Q: The target is the mRNA interferase MqsR, from Oxalobacteraceae.

Target sequence: MTNYITPTHDLAQMIALIKQDKYKTTKVAREGATQLGLTHDEMIAVVVDLPRVGKFYKTMESDNNPGHWMDVYHTQTQAGADVYLKLMIQNGVLIVSFKEL

Starting nanobody, numbered sequentially like the target: QVQLVESGGGSVQAGGSLRLSCAASGNTSGILDLGWFRQGPGKEREGVASINWSTGNTYYTDSVKGRFTISQDNAKNTIYLQMNSLKPEDTAMYFCAGRALEPGSNGYPTLKSYWGRGTQVTVSS

The two are predicted to dock like this:
């Protein structure tokens, strides 16, 4: 498996889009946030805090949509839980995965 | 199509330095990034360093931070990897790799990966 260490998407742009309410979440991401005990607003707060707390981990190509890439960050909730966070720009930001590491 | 050609590999004593080069040719206008991967004996291939072509932003795996420096020369369509303070665990085949935009099916633009043949780096104790 080949993981690129260069982000595909500009983080500052993604955060700006999220703050403009231009984003969507997948069911998988919402379920993962719920399993961590987070409300929707708390999940989004974690994502918006990526520039301060998050560490870019890898970019990965979608198995179902070749040529489309998703960026993975490792970050933390306010309570200190480690989070695997996958997102991309696709007509706004798509939050693809949000789960405990 | 993008072609990537590495050079600069070789053998060096621990603590030494090497500089790798990767020249890109062909249809280079769509390049998003170029970078270096390595594969040591019995190990999976891992990313080492990369650079975003348009912004110059650089990225490194943790084990090489402070020792390796990636740079670009846009006029020559070339990236370099300056490897200092080399350790035996840096021994690997080093591959240049890049991603470039191409027209996608289904109305979405896509990034295609391109790989060089690799250059060997061997660091002895």

A: Every structure and binding outcome here is a prediction, with nothing measured.

Q: Characterise the outcome of the binder edit N52F.

A: Predicted binding is impaired. A small polar CDR2 residue becomes aromatic, but neither version docks convincingly, so contacts cannot explain the drop. The starting design remains the template.

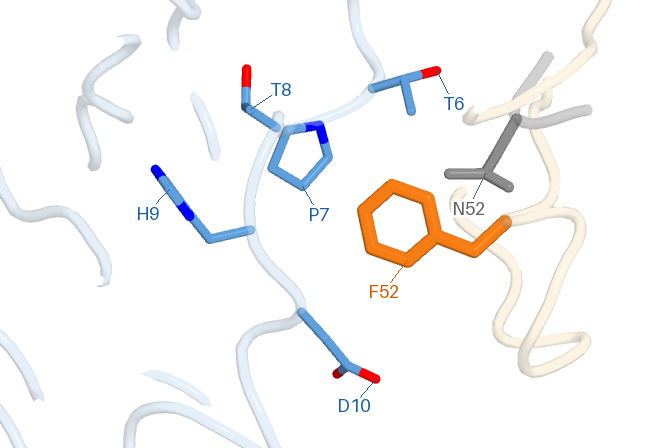
N52F near target T6, P7 and T8, with the old side chain gray, the new one orange and target residues blue. Throughout, dashed lines are the polar contacts of just the one model drawn; the description keeps to bonds found in a majority of the models.

Q: Would swapping the template for R99W improve our hit?

A: No, a predicted setback. CDR3 trades a flexible, positive side chain for a rigid ring system. The placement is still uncertain, leaving the cause unknown.

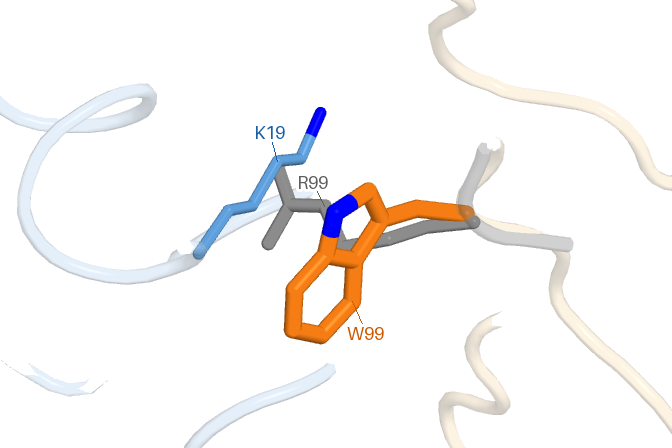
R99W in an overlay of the two binders, with target K19.

Q: Rate G98F/R99Q/S113I as a modification.

A: Most likely harmful to binding. CDR3 gains hydrophobic bulk and loses a charge, without settling into a reliable pose. No single edit can be blamed.

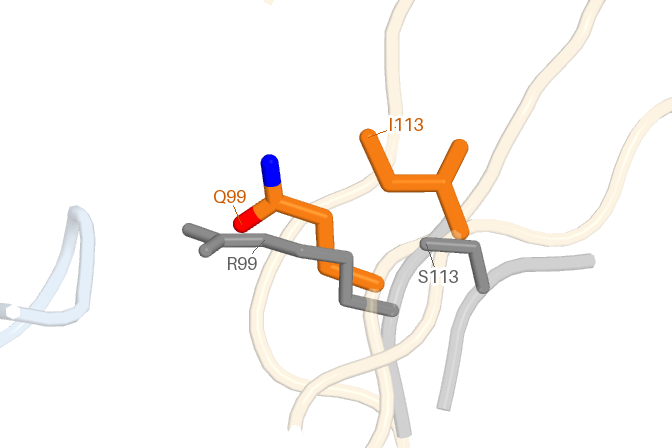
R99Q and S113I in overlay, with no target residue near enough to draw.

Q: What is the outcome of R99N/Y108S/L111Y?

A: Binding is predicted to weaken. These CDR3 edits shorten two side chains and make a third aromatic, but there is again no trustworthy interface to interpret.

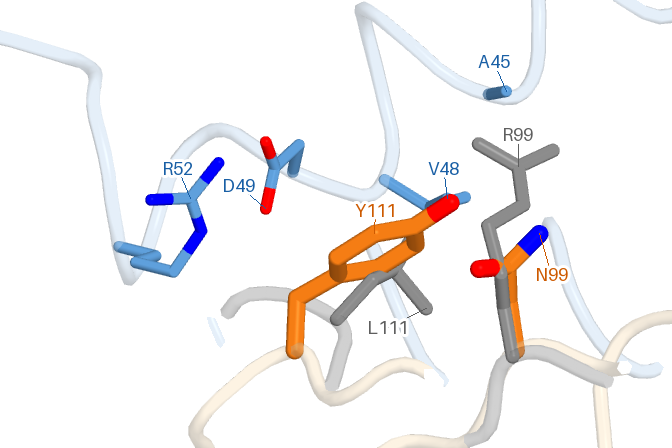
L111Y and R99N in overlay, with target A45, V48, D49 and R52.

Q: Would L111F improve on the template?

A: Yes, a predicted improvement, and it becomes the template. Where the leucine version had no dependable pose, binder F111 in CDR3 rests against target T8 and W69. Its backbone hydrogen-bonds to target W69 and to the backbone of G67. The ring may help seat the loop, although those backbone bonds do not themselves require phenylalanine.

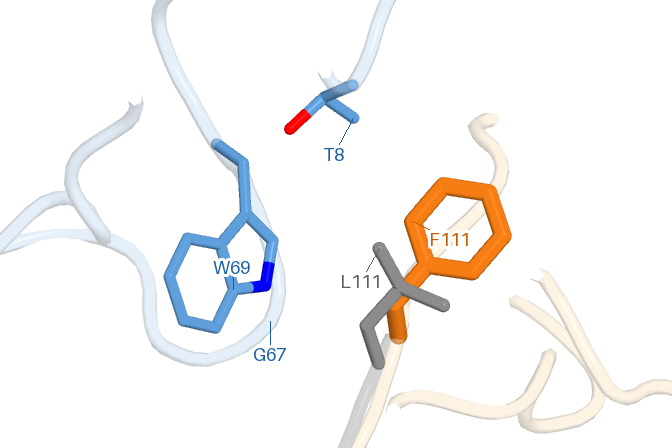
L111F with target T8, G67 and W69.

Q: How does S50K/Y59T/F111Y/S113I rate?

A: Very harmful, most likely, and the pose becomes unreliable. In the template, binder S50 and S113 hydrogen-bond to target T6 and Y4 respectively, while binder Y59 lies against target T6 and P7. Replacing all of these could undo that grip, so the hydroxyl added at binder position 111 cannot be judged separately.

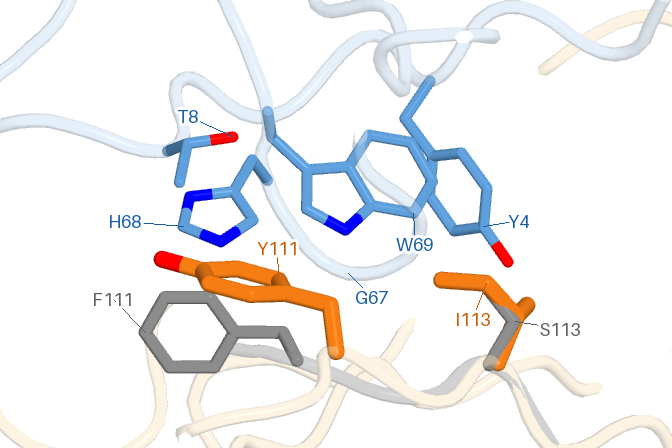
F111Y and S113I in overlay, with target Y4, T8, G67, H68 and W69.

Q: Characterise L32I/R99G/Y108M/P109K.

A: Predicted binding is severely impaired, with no clear docking. Binder R99 lay against target Y4 and W69 and hydrogen-bonded to T8 and the T6 backbone. Glycine has no side chain for that work, making it a plausible culprit. However, binder Y108 also touched target N91, and binder L32 and P109 grazed target T8 and G67 respectively.

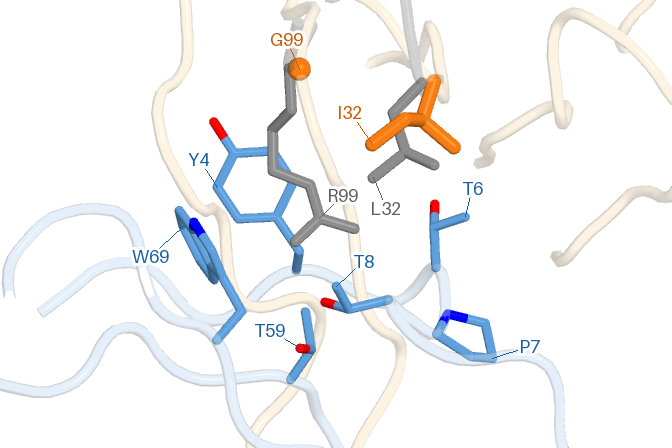
R99G and L32I in overlay, with target Y4, T6, P7, T8 and W69.

Q: Would D33S/S50D/Y59R/T110N give us a better hit?

A: No, a large predicted setback that leaves the placement in doubt. Binder D33 in CDR1 and S50 and Y59 in CDR2 all met target T6, while binder T110 touched target G67 and H68. Rearranging so many charges around an uncharged threonine may be more than the site tolerates.

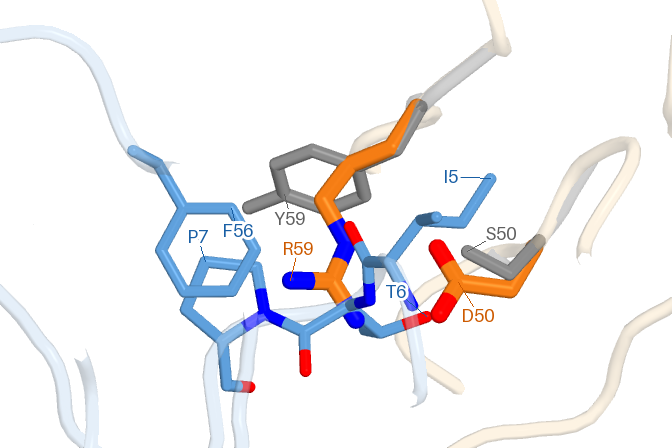
Y59R and S50D in overlay, with target I5, T6, P7 and F56.

Q: Rate S50F on its own.

A: Most likely very harmful. The serine's hydrogen bond to target T6 goes, and so does the well-defined pose. Phenylalanine cannot make that bond and needs far more room, so crowding is a reasonable inference.

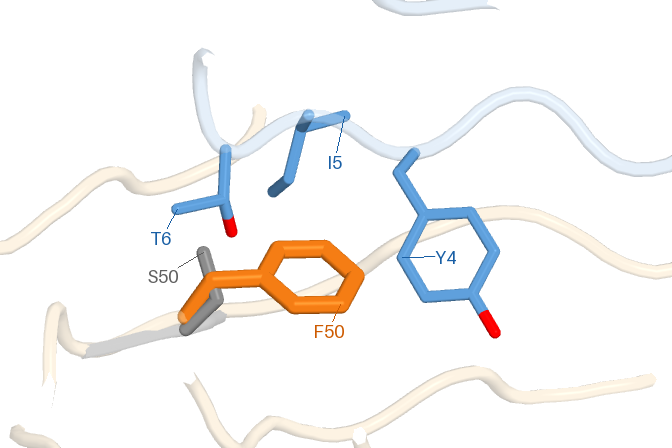
S50F in overlay, with target Y4, I5 and T6.

Q: What comes of Y59E/R99S?

A: Predicted binding falls sharply, and no reliable pose remains. Glutamate offers no ring to lay against target T6 and P7. Serine is probably too short to span target Y4, T6, T8 and W69 as arginine did. Either loss could be responsible.

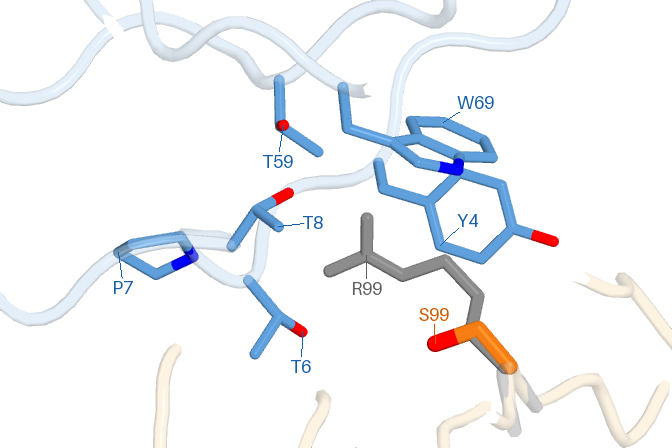
R99S in overlay, with target Y4, T6, P7, T8 and W69.

Q: Should Y108N/T110V/F111V replace the template?

A: Yes, it is a predicted improvement and is carried forward. Binder V111 keeps the backbone bonds to target G67 and W69 and still rests on W69, though no longer on T8, so a ring is not essential here. Binder V110 keeps target G67 but loses H68, binder N108 gives up target N91, and binder S113 now touches target W69.

These mostly reduced contacts do not explain the gain. Valines favor an extended backbone, which might suit this stretch, but no edit is isolated.

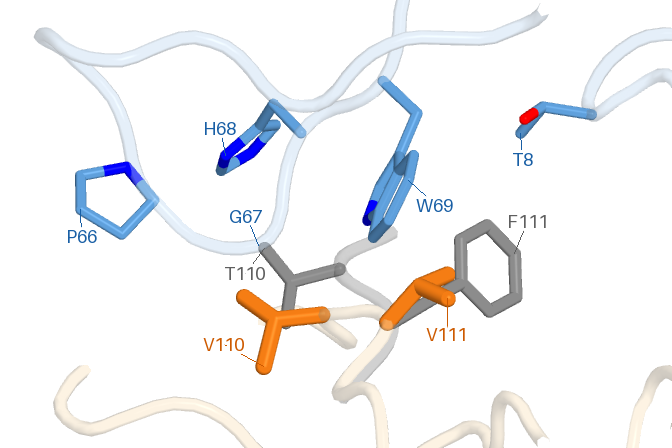
F111V and T110V with target T8, G67, H68 and W69.

Q: Rate D33G/S50A/R99I/S113A.

A: Very harmful, by prediction, with the docking no longer credible. None of the new side chains can hydrogen-bond, as binder S50 and R99 did around target T6 and T8. Binder D33 against target T6 and binder S113 against target W69 are also trimmed away, so the damage may be shared.

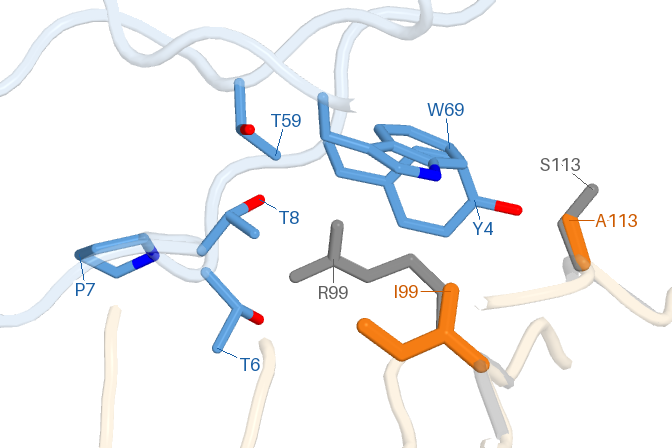
R99I and S113A in overlay, with target Y4, T6, T8 and W69.

Q: Characterise the outcome of D33E/S50R/V110H/S113R.

A: Modelled binding is greatly impaired, and the pose is unresolved. Every replacement is larger than the residue that fitted before: binder D33 and S50 at target T6, binder V110 at target G67, and binder S113 at target W69. Overfilling those spaces is one possible cause.

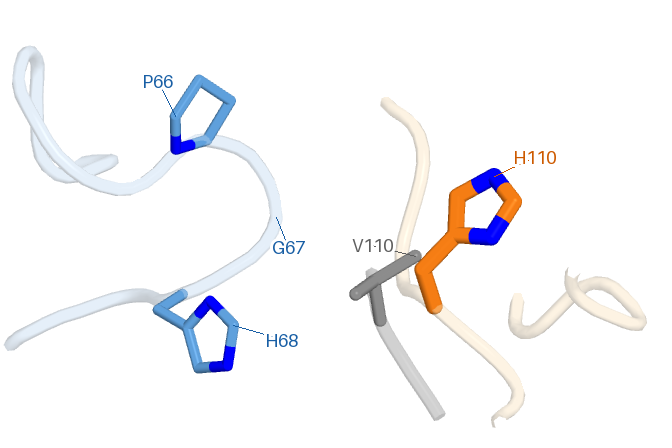
V110H in overlay, with target P66, G67 and H68.

Q: Would Y59R alone improve our hit?

A: No, a predicted setback, though the binder stays docked. Tyrosine covers target I5, T6 and P7 in this template, whereas arginine reaches I5 and P7 but misses T6. A flat ring seems to suit this uncharged stretch better than a flexible, charged chain. Binder Y59 stays.

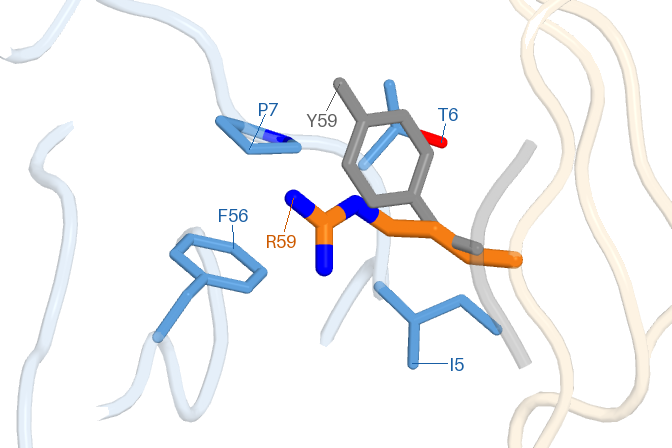
Y59R with target I5, T6, P7 and F56.

Q: How would you rate L32H/S50G?

A: Beneficial, most likely, and this becomes the template. Binder L32 had no consistent contact, but histidine sits against target T8 and hydrogen-bonds to its backbone. Binder G50 only brushes target I5 and T6, giving up the serine's bond. Binder Y59 also loses target I5, and binder S113 eases off target W69.

The histidine may supply the gain, though the edits are not separated. Since the serine's bond proves dispensable, bulk looks the likelier problem with S50F.

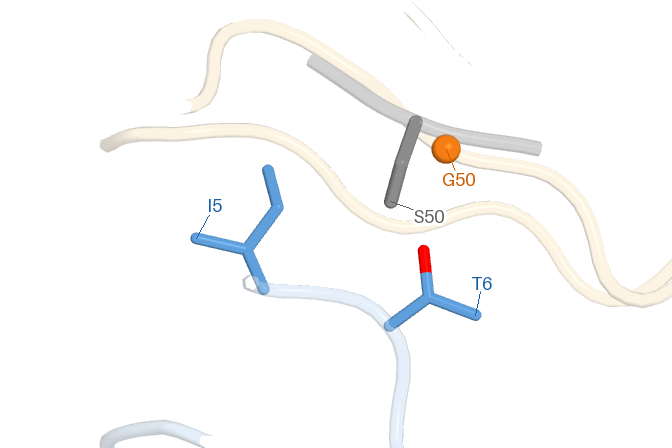
S50G with target I5 and T6.

Q: What is the outcome of D33R/I51V/Y59M/R99M?

A: Predicted binding is badly impaired, and the placement turns uncertain. Methionine is long, but it cannot reproduce binder R99's hydrogen bonds to target T6 and T8, or binder Y59's flat face against target T6 and P7. Binder position 33 also reverses charge beside target T6, which binder I51 merely skimmed. The effects cannot be disentangled.

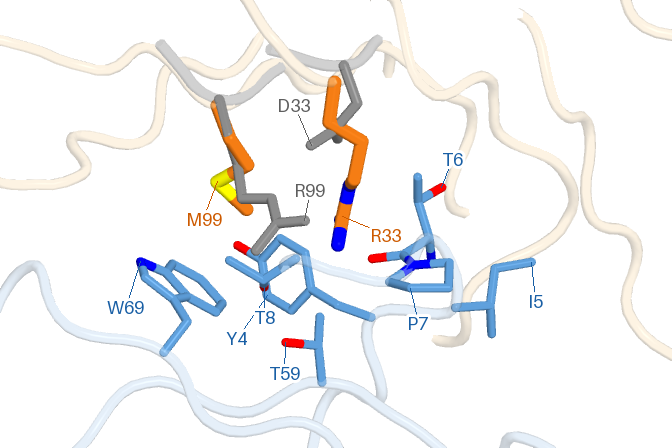
R99M and D33R in overlay, with target Y4, T6, T8 and W69.

Q: Would swapping in D33N/N52Y/Y59W/P109L help?

A: No, a major predicted setback, without a convincing pose. Binder D33 and Y59 pressed against target T6 and binder N52 lightly touched it, so larger rings at 52 and 59 may crowd that area. Replacing binder P109, at the edge of target H68, could also loosen CDR3.

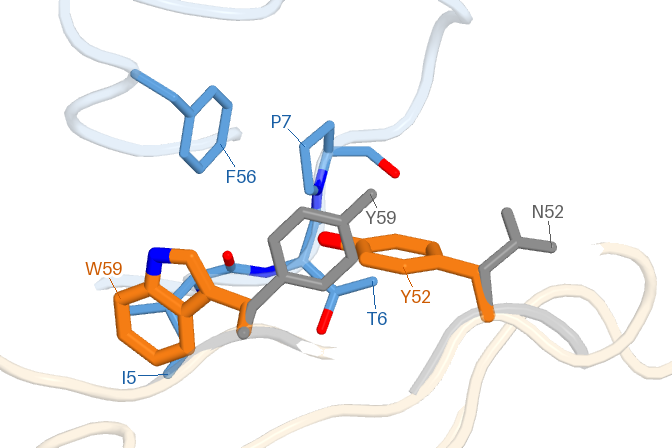
Y59W and N52Y in overlay, with target I5, T6, P7 and F56.

Q: Rate A100T/E102K/P103V/S113E.

A: Most likely beneficial, and it becomes the template. Binder S113 only grazed target Y4 and W69, while the longer glutamate lies against both and hydrogen-bonds to Y4, despite the like charge of target E61 nearby. Binder positions 100, 102 and 103 make no lasting contact before or after, but may reshape CDR3, so E113 cannot take sole credit.

Elsewhere, binder Y59 regains target I5, binder R99 bonds to the target P7 backbone, and binder N108 meets target Q90. Binder V110 loses a contact with target H68, and binder V111 its backbone bond to target W69.

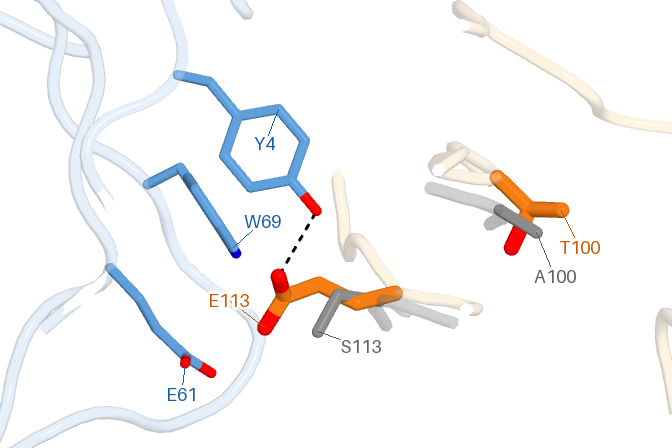
S113E and A100T with target Y4, E61 and W69.

Q: Which design is best overall?

A: That last template, which carries L32H/S50G/A100T/E102K/P103V/Y108N/T110V/L111V/S113E. Its predicted binding is far better than the start's, and its modelled interface is well defined.

Final sequence: QVQLVESGGGSVQAGGSLRLSCAASGNTSGIHDLGWFRQGPGKEREGVAGINWSTGNTYYTDSVKGRFTISQDNAKNTIYLQMNSLKPEDTAMYFCAGRTLKVGSNGNPVVKEYWGRGTQVTVSS

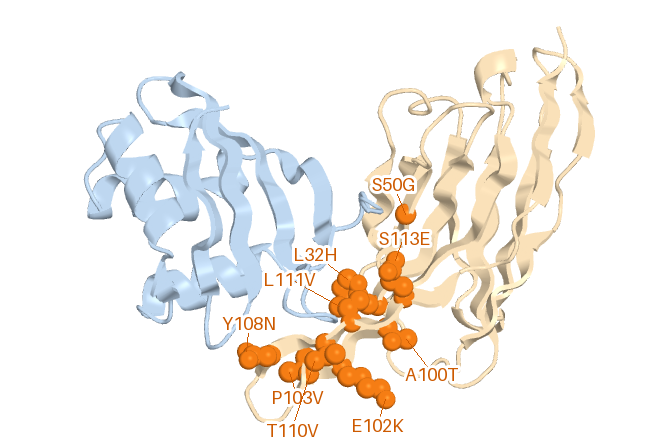
The final complex, with the target pale blue, the binder pale orange and side chains that differ from the start as orange spheres.

Q: What does this target want from a binder?

A: The predictions favor a grip on the target's N-terminal loop, from T2 to T8, together with W69. Binder R99 bridges them, with a long side chain to lie against target Y4 and W69 and a polar tip to bond with T8 and the T6 and P7 backbone. Around it, they favor tyrosine at binder 59 over target I5 to P7, histidine at 32 beside target T8, aspartate at 33 beside target T6, and glycine or serine at 50. Binder A97 and framework F37 cover target Y4, while binder F37 and W115 meet target T2, though none of these was varied.

Further along CDR3, the favored design has a polar N108 bonding to target N91, and P109 resting on target I89 with its backbone bonded to H68. A hydrophobic V111 sits on target W69 and pairs backbones with G67, and E113 reaches target Y4.

The predictions argue against bulk at binder 50 and against trading Y59 for arginine. Every variant replacing binder R99 or D33 also fared worse, although the D33 edits, and most at R99, came with other changes.